The target was a response regulator transcription factor from Streptomyces, possibly a single domain of it: VDEDAARVRLLTARERDVLVLVAEGMSNADIGARIHLGAGTVKDHVSAIFTKLRVTSRVQAALLAQRAGLLDARPQPKAGR

The starting binder was an antibody Fv: VH: EVQLQQSGPVLVKPGASVKISCKASGYTFTEYNMHWVRQSNGKSLEWIGRIDPEDGGASYKHNFKDKASLTVDKSSSTAYMELHSLTSEDSAVYYCARGEFGYWGQGTTLTVSS VL: QAVVTQESALTTSPGETVTLTCRSSTGAVTDSHYANWVQEKPDHLFTGLIAGTNIRMPGVPARFSGSLIGDKAALTITGAQTEDEAIYFCALSYSGQRVFGGGTKLTVL

The predicted pose of the binder on its target:
């Protein structure tokens, strides 16, 4: 059973887009610029997503995204994908 | 069992400074911002500022930038807010809240009385 | 300076659907305003319900949902229960600073 894919499927498309950006190593500031949130607000958003995924760090989140197949030779994430 | 335990009520005279603590447990302290909020006279909540415990970076609402100073001690998982040059208008209940505002401290009542 | 406005009071009944709204004086509320919804119960017991418009916090009942409706952020309680009687605050983000609304007192009769 692929529990990683199941956890990721519970995210909205917007939440998955942010998870991919985190997993690609973007800073909170750069993510905020991309999605139009200030860096401090981005950390709150990222932290809420981590809580929903039951991960505790950016490294764990990146590994989850990789295991769930979100990063495999893909184009840049787009809204609503 | 996330818990934010704040220091007890404070009674001070105008002009004093006070430092309020917020001890966090049950989660990784550095993964969440800590916000500070006050509620005066049962009115709406006022956001004071936030601090990122990872690097100590803080930001403040404009009217609080000379009133409040936010710090953290990572080794004790404790956030602090120091309030300066207190007046009776600063009497309120002060809260720490973990980022995303999911978990709140029990509040610290500050009374500034001449 | 931005002002965040909420209904001062709403009344509903057990089992009914009720929607609370959160308006910005600066224009339409968007995902960039990062709307949060917080519940205050008696004795100053605060609990976060919704972050980022629609992210439900762990342990929050599924009857609570967040959305954007028209130009406002909204908190919808589908099938209200008597324990949902509380004061509900929203907060919006403007350039990284947060502004709370005045709170909505929800009565469940």
């Amino acid at each position: 059973v692929d529990e990683d894919a199941a956890r990721v499927r519970l995210l909205t498309a917007r939440e998955r887009d942010v998870l991919v950006l985190v997993a690609e190593g973007m800073s909170n500031a750069d993510i905020g610029a991309r999605i139009h949130l200030g860096a401090g607000t981005v950390k709150d958003h990222v932290s809420a997503i981590f809580t929903k995924l039951r991960v505790t760090s950016r490294v764990q989140a990146a590994l989850l995204a990789q295991r769930a197949g979100l990063l495999d030779a893909r184009p840049q994430p787009k809204a609503g994908r | 069992e996330v818990q934010l335990q704040q220091s007890g009520p404070v009674l001070v005279k105008p002009g004093a400074s006070v430092k309020i603590s917020c001890k966090a447990s049950g989660y990784t302290f550095t993964e969440y911002n800590m916000h500070w909020v006050r509620q005066s006279n049962g009115k709406s909540l006022e956001w004071i500022g936030r601090i990122d415990p990872e690097d100590g970076g803080a930001s403040y609402k404009h009217n609080f930038k000379d009133k409040a100073s936010l710090t953290v001690d990572k080794s004790s998982s404790t956030a602090y807010m120091e309030l300066h040059s207190l007046t009776s208008e600063d009497s309120a209940v002060y809260y720490c809240a973990r980022g995303e505002f999911g978990y709140w401290g029990q509040g610290t009542t500050l009374t500034v009385s001449s | 300076q931005a002002v965040v406005t909420q209904e001062s009071a709403l009344t509903t009944s057990p089992g009914e659907t009720v929607t609370l709204t959160c308006r910005s004086s600066t224009g339409a509320v968007t995902d960039s305003h990062y709307a949060n919804w917080v519940q205050e119960k008696p004795d100053h017991l605060f609990t976060g319900l919704i972050a980022g418009t629609n992210i439900r916090m762990p342990g929050v009942p599924a009857r609570f949902s967040g959305s954007l409706i028209g130009d406002k952020a909204a908190l919808t309680i589908t099938g209200a229960q008597t324990e949902d009687e509380a004061i509900y605050f929203c907060a919006l983000s403007y350039s990284g600073q947060r502004v709370f609304g005045g709170g909505t007192k929800l009565t469940v009769l």

The site was largely helical. The heavy chain met target residues Gly40, Lys43, Asp44, Ser47 and Thr51, while the light chain reached Arg14, Glu15, Thr41 and His45 and shared Asp44 and Thr51. Below, antibody residues are labelled heavy or light and numbered sequentially along each chain; unlabelled residues belong to the target. All structures and outcomes were computed, and none rests on a binding measurement.

The first variant combined heavy Y32F, N33I and E100I. Heavy Tyr32 lay against Ser47 and hydrogen-bonded to Thr51, heavy Asn33 bonded to Asp44 and the Gly40 backbone, and heavy Glu100 grazed Asp44 and Ala48. The modelled interface was plausibly far less stable, and no reliable pose emerged. Removing three polar groups together probably cost essential hydrogen bonds.

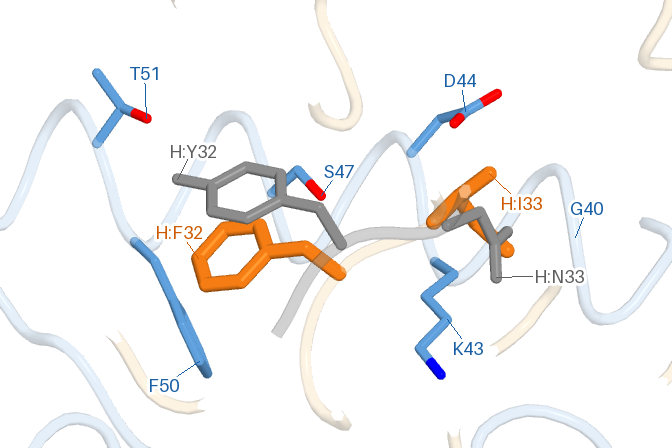
Heavy Y32F and N33I near Gly40, Asp44 and Thr51, with old side chains gray, new ones orange and target residues blue. In every panel, a dashed line is a polar contact in that particular model; a bond that most other predictions lack is treated as absent in the text.

Heavy N33S was tried alone, at the CDR-H1 residue bridging Gly40 and Asp44. Predicted binding dropped, and the pose became uncertain. Serine, though polar, is probably too short to replace both bonds of the amide.

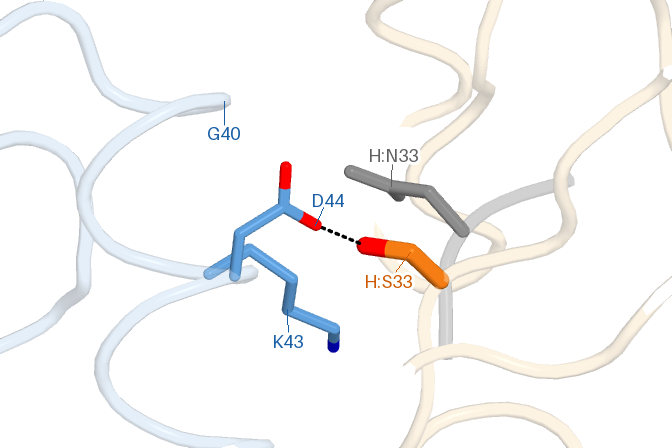
Heavy N33S beside Gly40, Lys43 and Asp44.

Heavy F101D came with light I55F and Q97V. Of the old residues, only light Ile55 in CDR-L2 held a steady contact, against Glu15. The mutations boosted predicted affinity, and this variant became the incumbent. In a shifted pose, light Phe55 rested on Leu10 and Lys52, heavy Asp101 brushed Thr51, and heavy Arg50 gained a salt bridge to Asp44; light Val97 made no lasting contact. An aromatic ring may suit the leucine and the lysine's aliphatic stem, although no mutation was isolated.

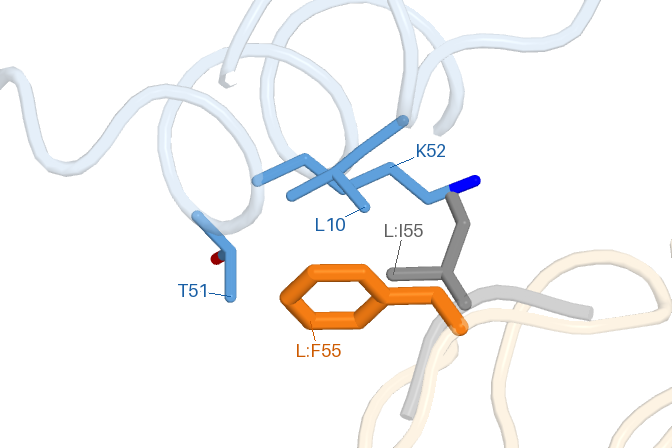
Light I55F with Leu10, Thr51 and Lys52, the old binder superposed on the new pose.

Heavy N33Y and G99L replaced the bridging asparagine and a CDR-H3 glycine that skimmed Asp44. Versus the incumbent, the variant was predicted to bind far worse. It could not be placed confidently, perhaps because two bulky side chains crowded the helix around Asp44.

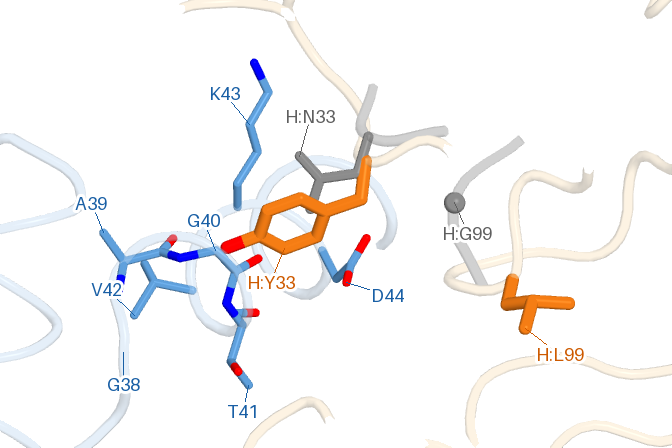
Heavy N33Y and G99L near Gly40, Lys43 and Asp44, overlaid on the earlier pose.

Heavy E31R and D101Q altered a residue whose backbone bonded to Ser47 and another at the edge of Thr51. Together they destabilized the modelled complex. Heavy Arg31 kept the backbone bond and reached Phe50, but heavy Gln101 had no steady partner and heavy Glu100 left Asp44. Those losses may have outweighed the added packing.

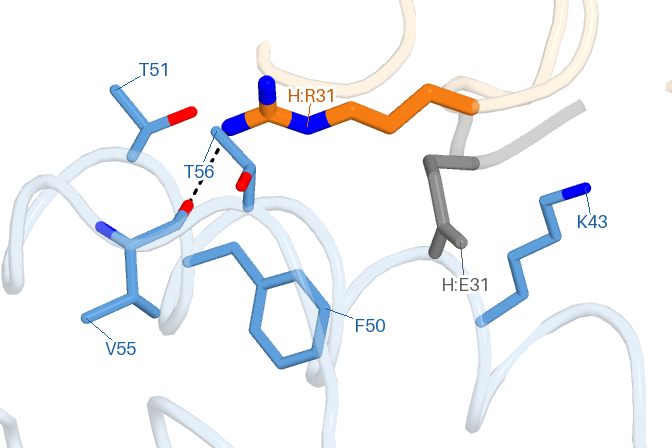
Heavy E31R near Lys43, Phe50 and Thr56.

In CDR-L1, light S32T and Y34H changed a serine that just reached Arg14 and a tyrosine that by now bonded to Glu15 and lay against Ala48. Modelling suggested better binding, and both were carried forward. Light Thr32 bonded to Arg14 and touched Leu37, while light His34 kept the Glu15 bond and settled against His45. Light Gly52 and Asn54 also gained bonds to Lys52. The added methyl and smaller ring plausibly let the light chain sit more snugly.

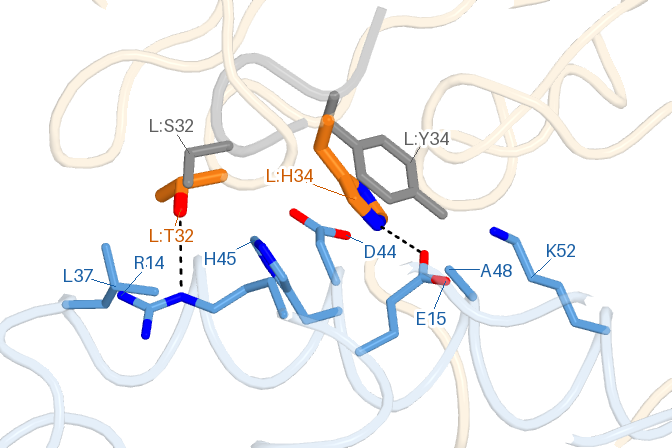
Light S32T and Y34H among Arg14, Glu15, Leu37 and His45.

Heavy D52K reversed the charge of a CDR-H2 residue salt-bridged to Lys43. The predicted interface was plausibly much less stable, with no dependable pose. Attraction had presumably become repulsion between two lysines.

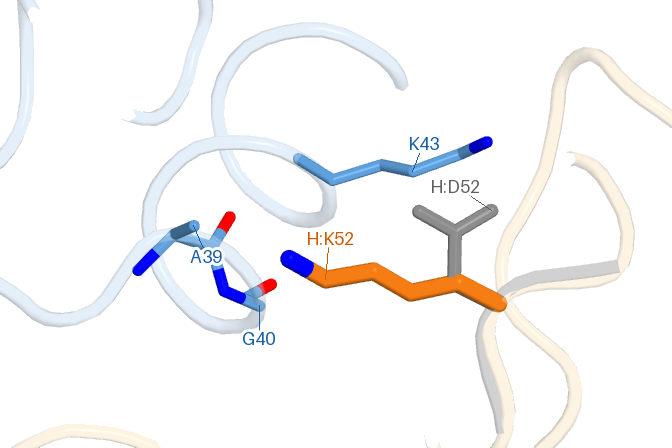
Heavy D52K facing Gly40 and Lys43, overlaid on the earlier pose.

Heavy H35R was tried with light A51L and F55M. Heavy His35 bonded to Asp44, light Ala51 in the framework grazed Lys52, and light Phe55 covered Leu10, Thr51 and Lys52. Computed binding fell steeply. Heavy Arg35 formed a salt bridge with Asp44 and light Leu51 met Thr51, but light Met55 missed Leu10, and the bonds from heavy Tyr32 to Thr51 and light Thr32 to Arg14 disappeared. The two enlarged side chains may have displaced their neighbours.

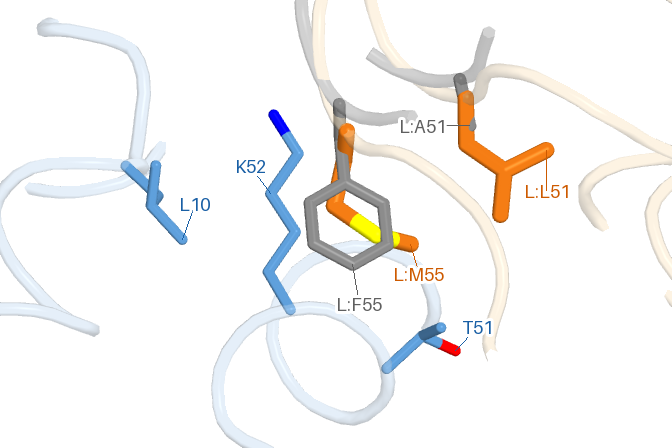
Light F55M and A51L near Leu10, Thr51 and Lys52.

Heavy R98N shortened a CDR-H3 residue that hydrogen-bonded to Thr51. The mutation severely compromised predicted affinity and left the pose unresolved. Asparagine probably could not reach as far, and the arginine may also have supported its own loop.

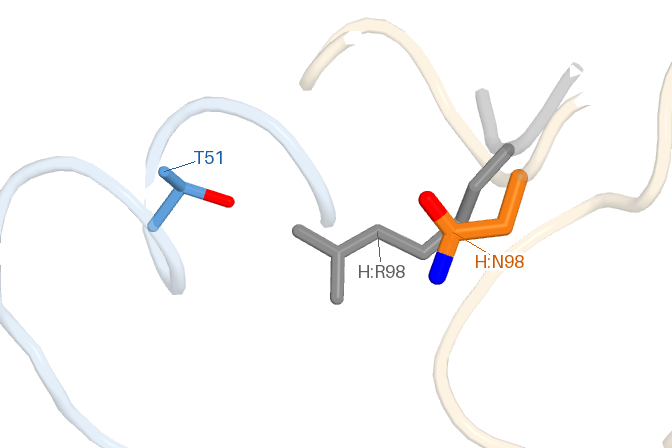
Heavy R98N near Thr51.

Heavy Y32S removed the ring that lay on Ser47 and offered a hydroxyl to Thr51. Against the incumbent, it was expected to bind much worse. Heavy Ser32 only brushed Lys43 and Ser47, and light Thr32 lost its Arg14 bond. The tyrosine apparently supplied both surface and reach.

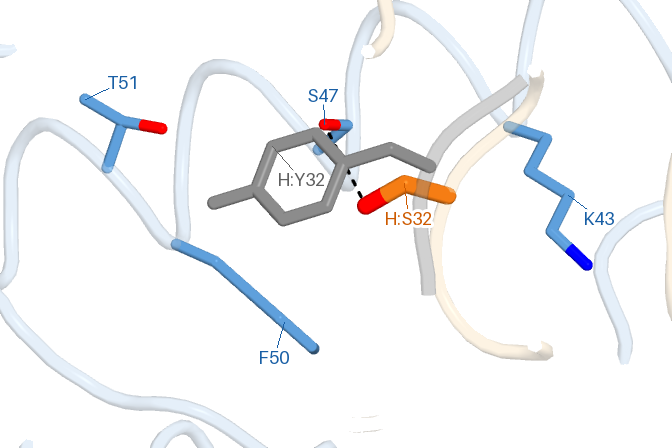
Heavy Y32S near Lys43, Ser47 and Thr51.

Heavy R50V and light F55Y changed the arginine engaging Thr41 and Asp44 and the ring covering Leu10, Thr51 and Lys52. The outcome was a strongly destabilized complex in the model. Heavy Val50 held no stable contact, light Tyr55 lost Leu10, and light His34 lost its Glu15 bond. The missing salt bridge was a likely cause, though not a separable one.

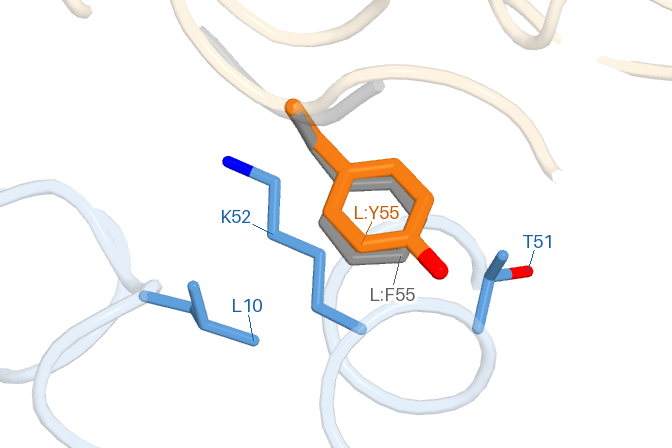
Light F55Y with Leu10, Thr51 and Lys52.

Light Y94I replaced a CDR-L3 residue without steady target contact. The calculations suggested far better binding, making this variant the incumbent. Light Ile94 likewise stayed clear of the target, and the only new contact was light Met57 against Thr51. The contacts did not explain so large a gain.

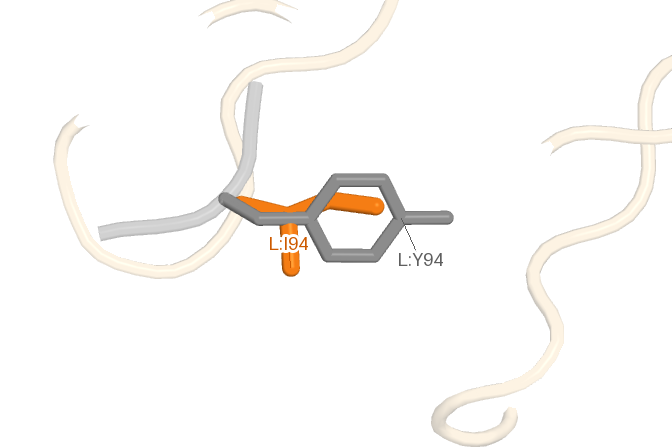
Light Y94I, with no target residue close enough to draw.

Light H34Y and F55A restored tyrosine where histidine engaged Glu15 and His45, and removed the ring over Leu10. The modelled interface was plausibly far less stable. Light Tyr34 lay on His45 and Ala48 without bonding to Glu15, light Ala55 fell short of Leu10, and heavy-chain bonds to Ser47 and Thr51 vanished. Changes in the light chain seemed to unsettle the heavy chain too.

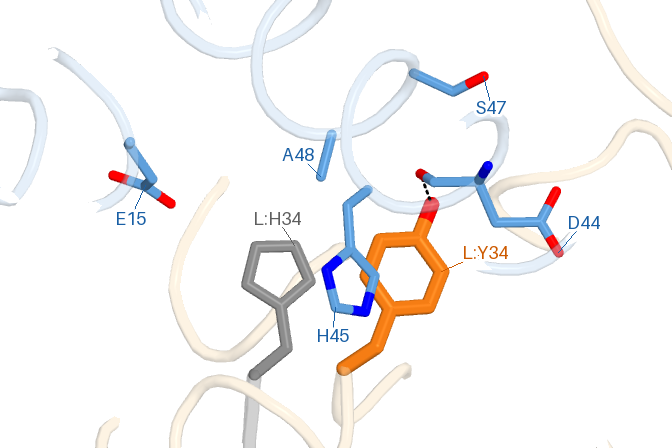
Light H34Y near Glu15, His45 and Ala48.

Heavy E100F was tried with light T32S and H34Y. Heavy Glu100 sat against the like-charged Asp44, light Thr32 engaged Arg14 and Leu37, and light His34 engaged Glu15 and His45. Binding dropped sharply, according to the model. Heavy Phe100 lay on Asp44 and His45, but light Ser32 and Tyr34 made neither the Arg14 nor the Glu15 bond. Any relief of repulsion was apparently outweighed.

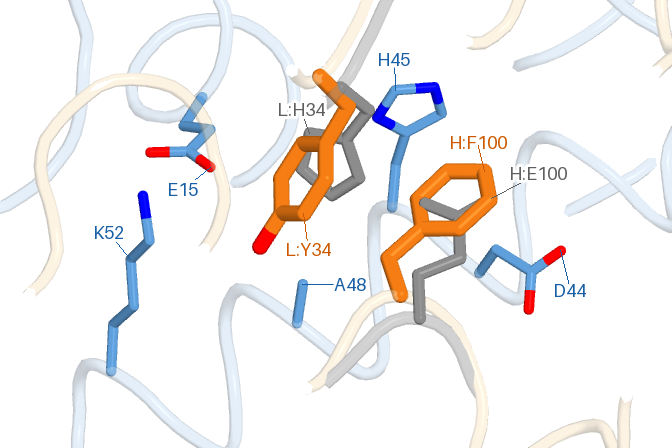
Light H34Y and heavy E100F near Glu15, Asp44 and His45.

Heavy Y32N with light H34N and F55V removed three rings, which contacted Ser47 and Thr51, Glu15 and His45, and Leu10 through to the Thr51 and Lys52 pair, respectively. The mutations greatly compromised predicted affinity. Heavy Asn32 bonded to Ser47 rather than Thr51, light Asn34 retained only His45, and light Val55 lost Leu10. The smaller side chains probably could not span their sites.

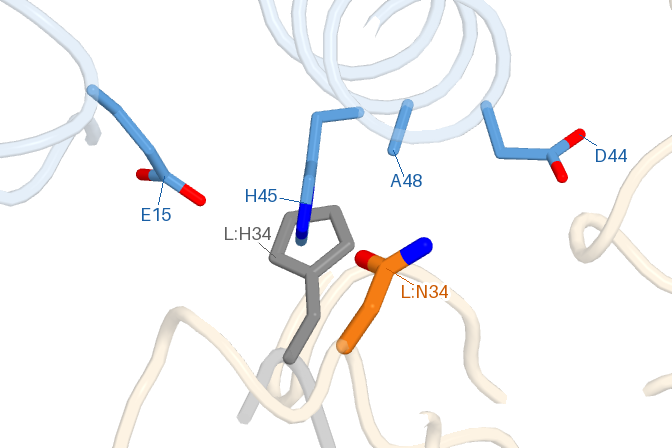
Light H34N near Glu15, Asp44 and His45.

Heavy T30Y and D101I changed a residue whose backbone bonded to Lys43 and the aspartate now bonded to Thr51. Relative to the incumbent, the pair was predicted to bind far worse. Heavy Tyr30 kept its backbone bond and heavy Glu54 gained a salt bridge to Lys43, but neither heavy Ile101 nor heavy Tyr32 bonded to Thr51. Losing these polar partners was a plausible cause.

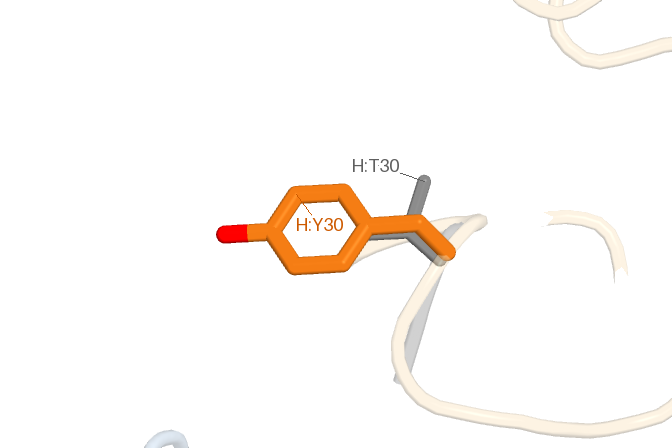
Heavy T30Y, with no target residue close enough to draw.

Heavy Y32I and N33I were combined with light D31S. The two heavy residues bonded to Thr51, Gly40 and Asp44, and light Asp31 to the backbone of Ala13 and Arg14. The computed complex was greatly destabilized and had no credible pose. Isoleucine side chains cannot hydrogen-bond, which probably left this polar helix face unsatisfied.

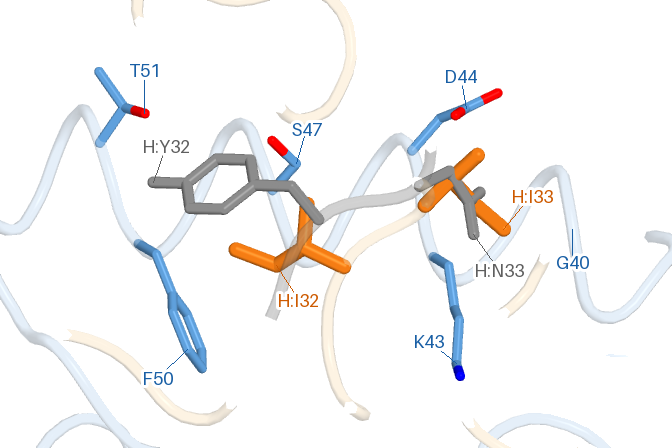
Heavy Y32I and N33I near Gly40, Asp44, Ser47 and Thr51.

Heavy N33E, R50L and D52S altered two partners of Asp44 and the salt bridge to Lys43. Modelling suggested far poorer binding and gave no settled pose. The variant removed both bridging charges and presumably brought an acid toward Asp44.

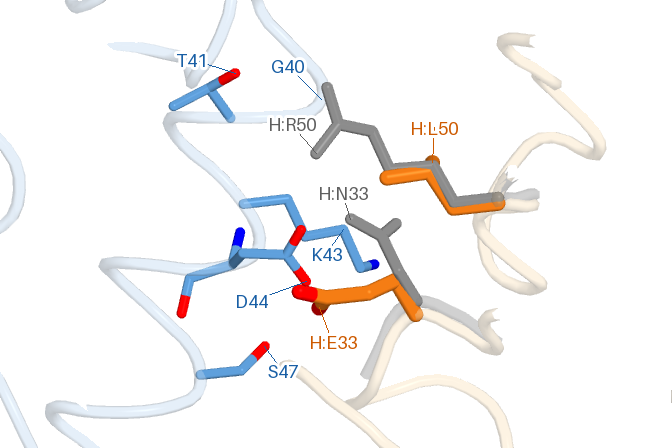
Heavy N33E and R50L near Gly40, Lys43 and Asp44, overlaid on the earlier pose.

The best design carried heavy F101D and light S32T, Y34H, I55F, Y94I and Q97V. It had a confidently modelled interface and was predicted to bind far better than the start.

Its sequence was: VH: EVQLQQSGPVLVKPGASVKISCKASGYTFTEYNMHWVRQSNGKSLEWIGRIDPEDGGASYKHNFKDKASLTVDKSSSTAYMELHSLTSEDSAVYYCARGEDGYWGQGTTLTVSS VL: QAVVTQESALTTSPGETVTLTCRSSTGAVTDTHHANWVQEKPDHLFTGLIAGTNFRMPGVPARFSGSLIGDKAALTITGAQTEDEAIYFCALSISGVRVFGGGTKLTVL

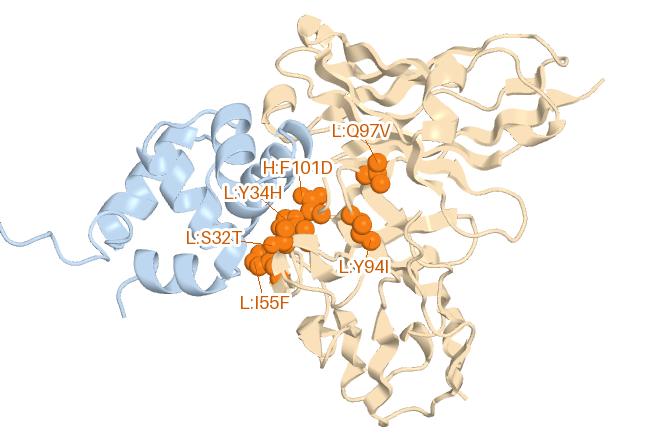
The final complex, with the target pale blue, the binder pale orange and mutated side chains as orange spheres.

The predictions favored a polar, charge-matched grip on the helix from Gly40 to Thr51. Single mutations supported an amide at heavy 33 for Gly40 and Asp44, an acid at heavy 52 for Lys43, and tyrosine at heavy 32 and arginine at heavy 98 for Thr51. Combined mutations pointed less securely to heavy Arg50 and His35 for Asp44, heavy Asp101 for Thr51, light Thr32 and His34 for Arg14 and Glu15, and light Phe55 for Leu10 and Lys52. Isoleucine was preferred to tyrosine at light 94, for reasons unresolved. The predictions disfavored a positive charge opposite Lys43, shortened anchoring side chains, and bulky or hydrophobic replacements around Asp44, even where these made new contacts.